The target is the energy transducer TonB from Rhodocyclaceae.

Target sequence: MSPDTLRAYTIALGASAGRLRRYPALARERGWEGRVEVVVALLPGMAQPRVSLKQSSGHELLDEQALRMVRGAVDNVPLPEGLRGRTITVRLPVEFSLAAE

Starting binder sequence: MKELLEKIKANPKNRIKFKPDSNSEPLPIKTEDGEALIYYMPNMGLIVVIKKKDGSSSAYRLSFEQEKELIKILLS

Predicted complex (target, then binder):
């Protein structure tokens, strides 16, 4: 497995997740911000990776939104053939900041 | 790739000031004139830094179409 292939996939997932970004309305109203660490993991025999939470932002609403964004990215970004059948783990940060709005 | 990078450079409205943090891990791409670095930043999105052989560099945001084209090339 080429490290460039894994990094390209990671970048593609991040870009796809970013396009699906929505700041939850209640979180914006309450001024909640934070960074969610999401894991995308592939095991041999999986057709596509699974998405799980590695580190909470401290706000469940932001965590759930980050998971939705990354799951959507996994659905939209084809798994490269060079990664198929392998064990991989990718960490994706998702950041919610009202200053960036 | 070369054609895409030329299109990116040709649009000065997308040129930005960009300072990656120390934890950034870009994807380097070798070009005929130097090197390009592809960053994904959670708060800024996809950024392409084009480095010339003379050591100068410029950073660019991409249009949605350019982003899709770049990702397609990277995963092909």
């Amino acid at each position: 497995m080429s490290p460039d292939t894994l990094r390209a996939y990671t970048i593609a997932l991040g870009a796809s997740a970013g396009r699906l970004r929505r700041y939850p309305a209640l979180a914006r109203e309450r001024g909640w911000e934070g960074r969610v660490e999401v894991v995308v993991a592939l095991l041999p025999g999986m057709a596509q990776p699974r998405v799980s939470l590695k580190q909470s932002s401290g706000h469940e609403l932001l965590d759930e939104q980050a998971l939705r964004m990354v799951r959507g990215a996994v659905d939209n970004v084809p798994l490269p053939e060079g990664l198929r059948g392998r064990t991989i783990t990718v960490r994706l940060p998702v950041e919610f900041s009202l200053a960036a709005e | 790739m070369k054609e895409l990078l030329e299109k990116i450079k040709a649009n000065p409205k997308n040129r930005i000031k960009f300072k990656p943090d120390s934890n950034s891990e870009p994807l380097p791409i070798k070009t005929e004139d130097g090197e390009a670095l592809i960053y994904y930043m959670p708060n800024m999105g996809l950024i392409v830094v084009i480095k010339k052989k003379d050591g100068s560099s410029s950073a660019y945001r991409l249009s949605f179409e350019q982003e899709k084209e770049l990702i397609k090339i990277l995963l092909s």

All structures here are computed rather than measured, so every effect on binding is a prediction too.

## L74->D in the second helix

The first variant put L74->D into the binder's second helix and came out far behind the starting design in the prediction. The leucine had only grazed A8 in a target helix, and with aspartate the complex could not be placed reliably. So light a contact hardly explains the loss, though a charge may be poorly tolerated beside this nonpolar patch. The starting design remained the running best.

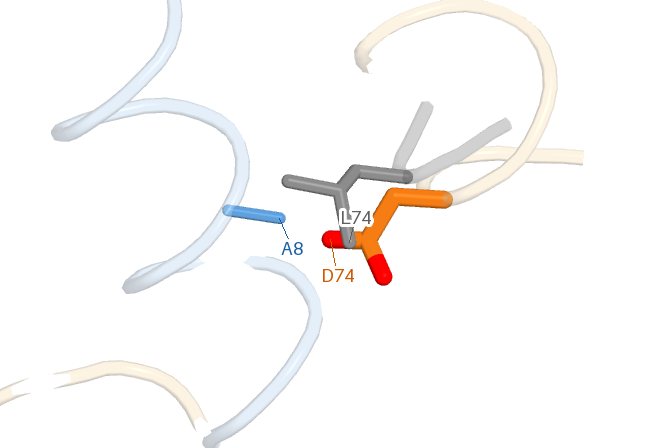
Binder edit L74->D beside target A8, with the old side chain in gray, the new one in orange and target residues in blue. Dashes in these pictures mark polar contacts in a single prediction; a bond that most other predictions lack is treated as absent in the text.

## S24->L in a loop

S24->L, in a binder loop, scored below the running best. The serine had no lasting contact with the target, and the leucine variant had no dependable binding pose. The contacts offer no explanation, although the loop might prefer a small polar residue. Serine stayed.

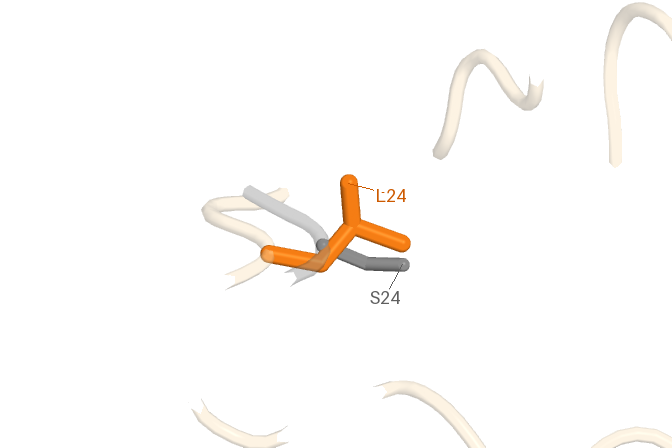
Binder edit S24->L, with no target residue close enough to show.

## L27->F in the first strand

With L27->F in its first strand, the binder was predicted to bind much worse. The leucine had rested against D4, R7, A8 and I11 along the target helix, whereas the phenylalanine variant found no convincing placement. Both side chains are hydrophobic, so shape is the likely problem: a broad, rigid ring may not fit where a branched leucine does. The edit was dropped.

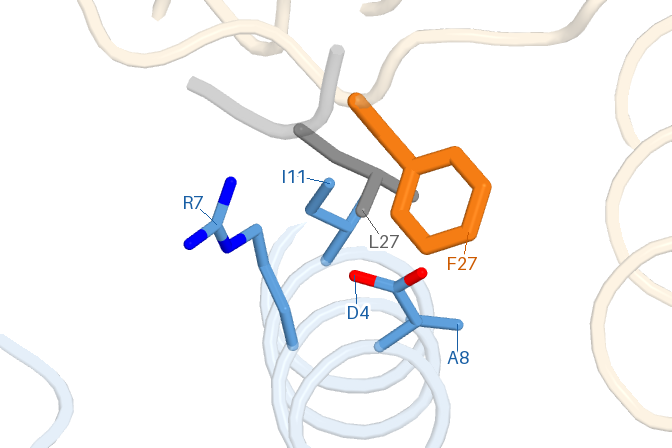
Binder edit L27->F with target D4, R7, A8 and I11.

## P42->Q in a loop

The loop edit P42->Q came out ahead in the prediction. The binder's proline had leaned on P93 in a target strand. Glutamine instead lay against the target's V94 and E95 and made a hydrogen bond to the E95 backbone. An exposed strand backbone offers polar groups that proline's side chain cannot pair with, and the glutamine amide probably took advantage of them. This variant became the running best.

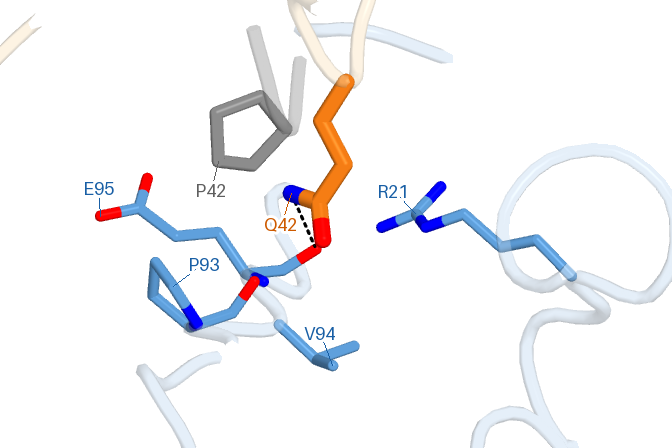
Binder edit P42->Q with target R21, P93, V94 and E95.

## Q42->W at the same position

Changing that binder residue again, with Q42->W, was expected to hurt. Tryptophan still touched and hydrogen-bonded to the target's E95, and it reached S97 and A100, but the V94 contact and the bond to the E95 backbone were gone. This suggests that a polar group well placed on the strand backbone was worth more than a large ring's reach. Glutamine was kept.

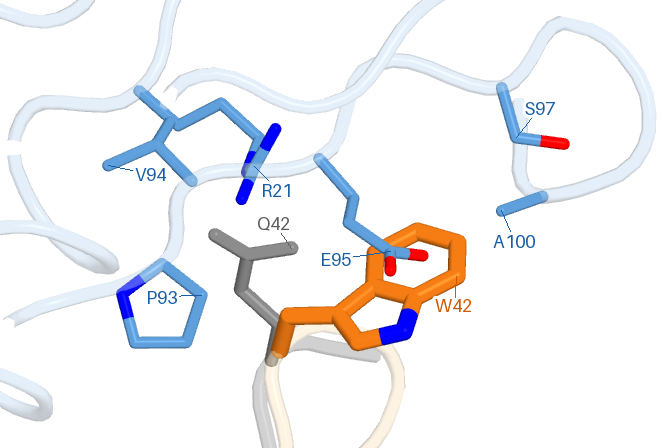
Binder edit Q42->W with target R21, P93, V94, E95, S97 and A100.

## L46->M in the third strand

L46->M, in the binder's third strand, scored level with the running best. Methionine sat against the target's A15 just as leucine had, and the binder's E67 also picked up a contact with A15. Either of these similarly sized hydrophobic side chains seems able to cover the alanine. With no predicted gain, leucine stayed.

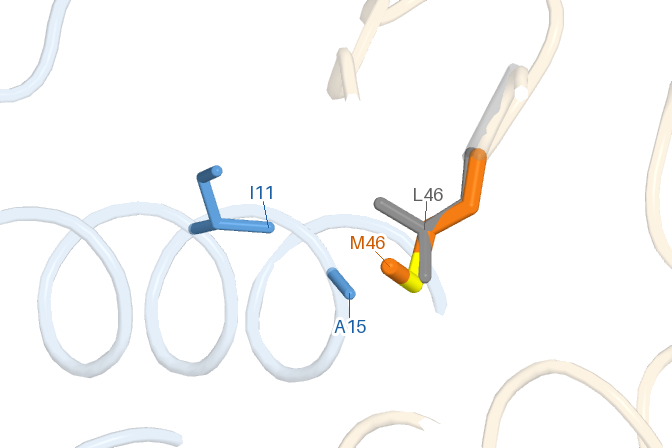
Binder edit L46->M with target I11 and A15.

## L75->H in the second helix

The variant with L75->H, near the end of the binder's second helix, fell far behind in the prediction. Leucine had been in contact with the target's A8, and histidine left the binder without a trustworthy pose. An alanine methyl group offers nothing to hydrogen-bond with, so a polar ring was probably a poor replacement here. The running best was unchanged.

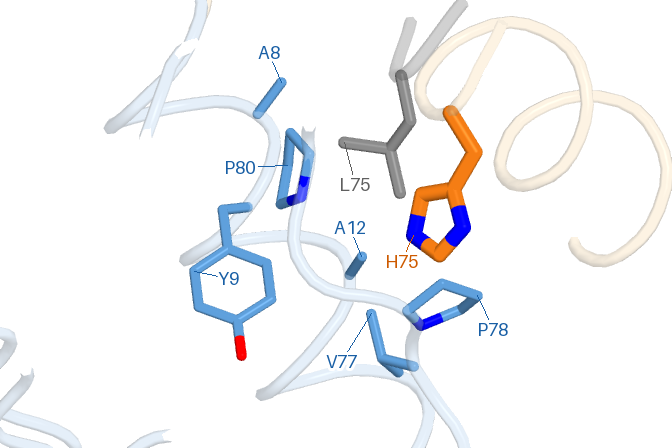
Binder edit L75->H with target A8, Y9, A12, V77, P78 and P80.

## E67->Q in the second helix

Predicted binding was about the same after E67->Q in the binder's second helix. The glutamate had formed a salt bridge with the target's R19, while the neutral glutamine merely brushed A15. Losing the bridge at no apparent cost suggests that it contributed little, as often happens when water competes for a charge pair. The edit was not carried forward.

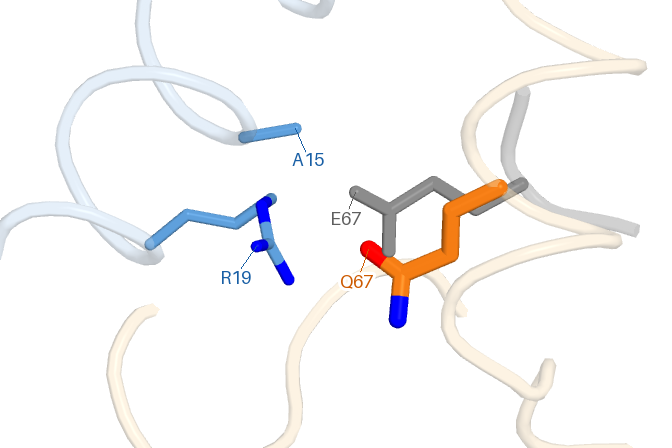
Binder edit E67->Q with target A15 and R19.

## I71->E in the second helix

I71->E, one turn further along the same binder helix, scored above the running best. Isoleucine had sat against the target's A12. Glutamate preserved that contact and added a salt bridge to the target's R19, although the binder's I38 lost its contact with target I11.

Glutamate probably suited the spot because its carbon stem could lie on the alanine while its charged tip reached the arginine. The edit joined Q42 in the new running best.

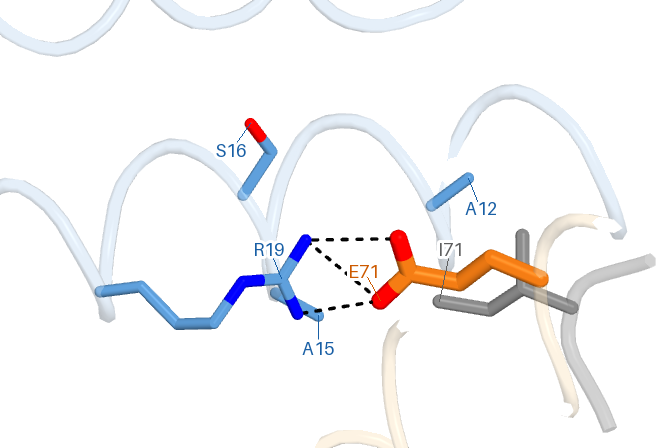
Binder edit I71->E with target A12, A15, S16 and R19.

## P28->V in the first strand

P28->V, in the binder's first strand, made no appreciable difference to the prediction. Neither proline nor valine held a contact with the target, even though the neighboring binder residue, L27, lay in the interface. Adjacent side chains in a strand usually point to opposite sides, which may explain the tolerance. Proline was retained.

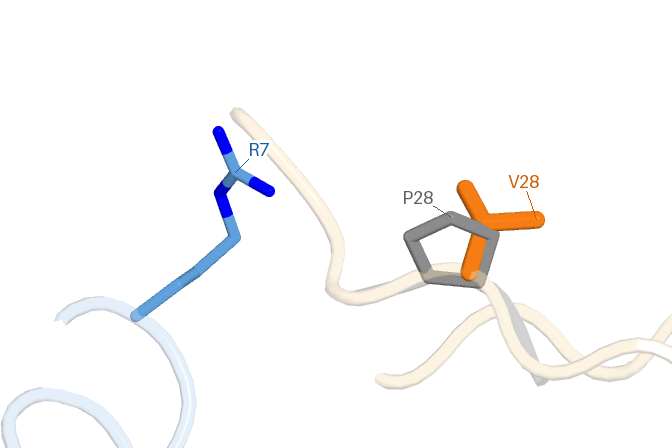
Binder edit P28->V with target R7.

## I38->K in the second strand

The binder was predicted to bind far worse with I38->K in its second strand. In the running best, the isoleucine made only glancing contact with the target's I11, yet the lysine variant could not be positioned with confidence. Lysine may have brought a charge into nonpolar surroundings, or removed a branched side chain that supported the strand. The edit was discarded.

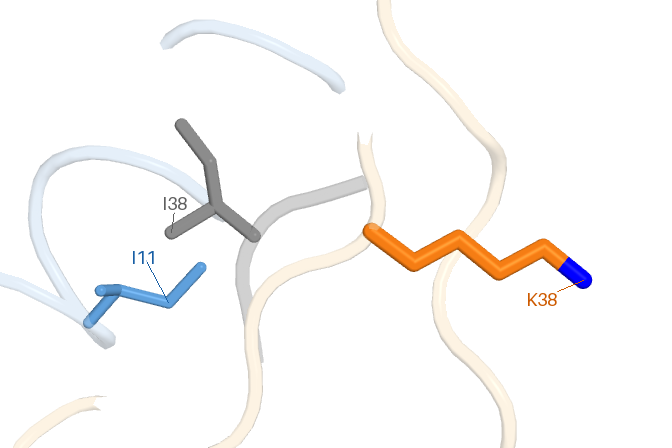
Binder edit I38->K with target I11, shown with the variant overlaid on the earlier design's pose.

## Y40->S in the second strand

Y40->S, in the same binder strand, scored far below the running best. Tyrosine had covered the target's G14 and A15 and hydrogen-bonded to the G14 backbone. Serine made no lasting contact. The binder's Q42 also stopped resting on target V94 and E95, while its L46 gained a contact with target I11.

Glycine has no side chain, so it leaves a shallow spot on a helix where a ring can approach the backbone. Serine can form hydrogen bonds but was presumably too short to reach. Tyrosine stayed.

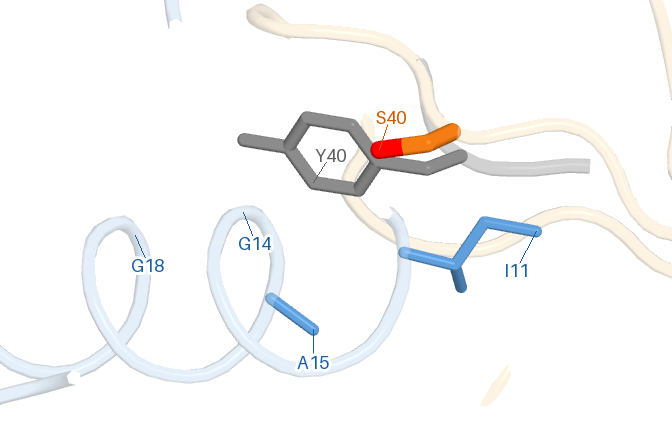
Binder edit Y40->S with target I11, G14, A15 and G18.

## Y40->V at the same position

Y40->V also came out far behind in the prediction. Where the binder's tyrosine had lain over target G14 and A15, valine gave no credible complex. It suits a strand and is hydrophobic, but it lacks a ring, reach and a polar group for the G14 backbone, any of which could have mattered. The running best stood.

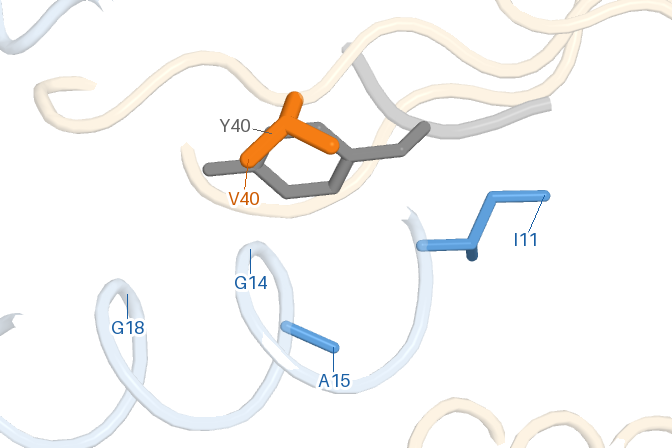
Binder edit Y40->V with target I11, G14, A15 and G18.

## Y40->H at the same position

With Y40->H, the binder was predicted to bind better than the running best. Histidine kept both the packing on target G14 and A15 and the hydrogen bond to the G14 backbone. The binder's I38 regained its contact with target I11, and its Q42 traded packing on target V94 and E95 for a hydrogen bond to the P93 backbone.

Histidine and tyrosine both offer a flat ring that can hydrogen-bond, which serine and valine do not. The smaller ring may have let its neighbors settle more favorably. The variant became the running best, carrying H40, Q42 and E71.

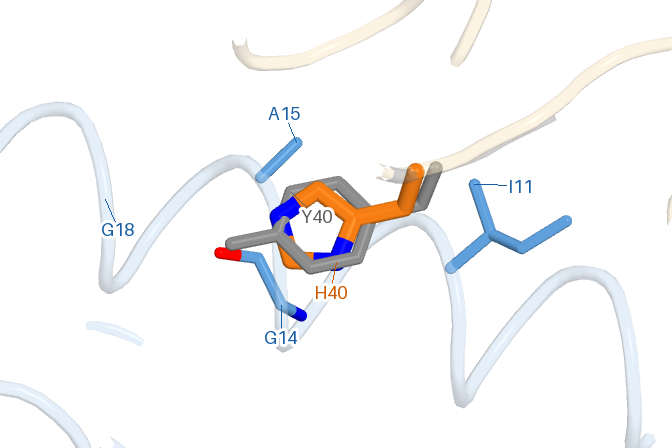
Binder edit Y40->H with target I11, G14, A15 and G18.

## Q66->E in the second helix

Q66->E, in the binder's second helix, neither helped nor hurt noticeably in the prediction. Neither side chain engaged the target in a sustained way, so the added charge apparently had no partner there. Glutamine stayed.

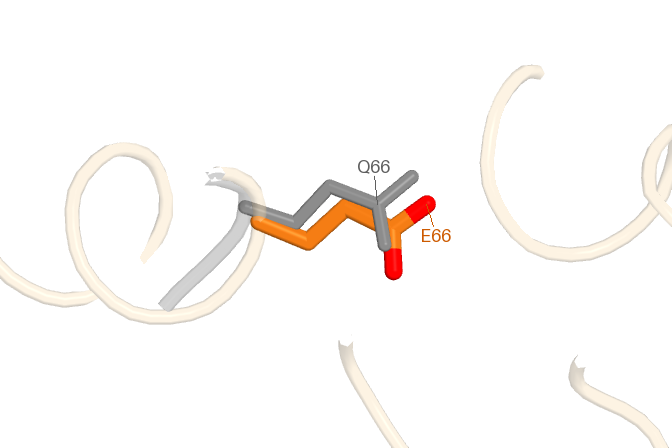
Binder edit Q66->E, with no target residue near enough to draw.

## M44->F in the third strand

M44->F, in the binder's third strand, was expected to hurt badly. Neither methionine nor phenylalanine kept a contact with the target, so the contacts leave this result unexplained. The stiffer ring might have disturbed the binder near Q42. The edit was not kept.

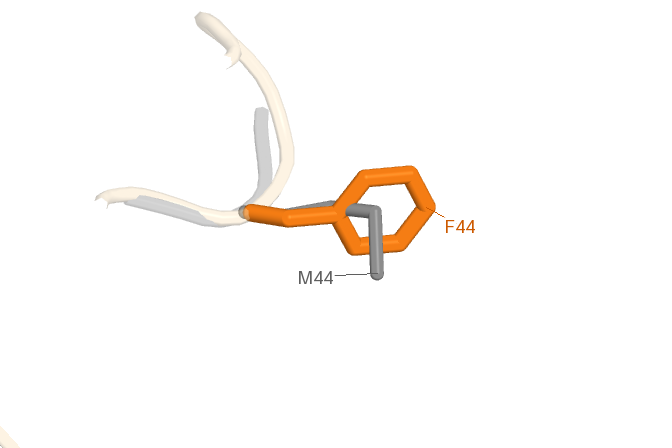
Binder edit M44->F, with no target residue close enough to appear.

## The resulting design

The best design overall combined Y40->H, P42->Q and I71->E. It scored far above the starting binder, and its interface was predicted with confidence.

Final binder sequence: MKELLEKIKANPKNRIKFKPDSNSEPLPIKTEDGEALIYHMQNMGLIVVIKKKDGSSSAYRLSFEQEKELEKILLS

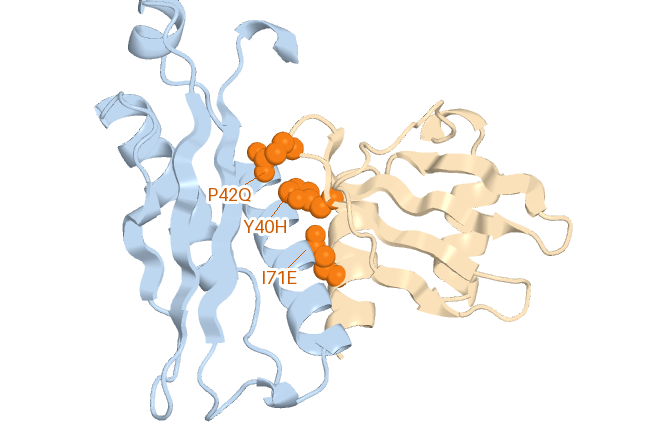
The whole final complex, with the target in pale blue, the binder in pale orange and the side chains that differ from the start as orange spheres.

## What the predictions favor

The predictions favor nonpolar side chains along the target helix. Binder L27 covered target D4, R7, A8 and I11, while I38 met target I11, L75 met target A8 and Y9, and L46 met target A15. Methionine served equally well at binder position 46. Phenylalanine at 27, lysine at 38, aspartate at 74 and histidine at 75 all carried large predicted costs and look best avoided.

Over target G14 and A15, they favor a hydrogen-bonding ring at binder position 40, with histidine ahead of tyrosine and both far ahead of serine and valine. At binder position 42, they prefer glutamine, which bonded to the backbone of target P93 and E95, over proline or tryptophan.

Near target R19, which binder F64 and K68 also touched, they favor glutamate at binder position 71, where it could cover target A12 and pair with the arginine. The charge at binder position 67 appeared dispensable. Outside the direct contacts, binder positions 28 and 66 tolerated the edits tried, but leucine at 24 and phenylalanine at 44 were predicted to hurt, so a position that does not touch the target is not necessarily free to change.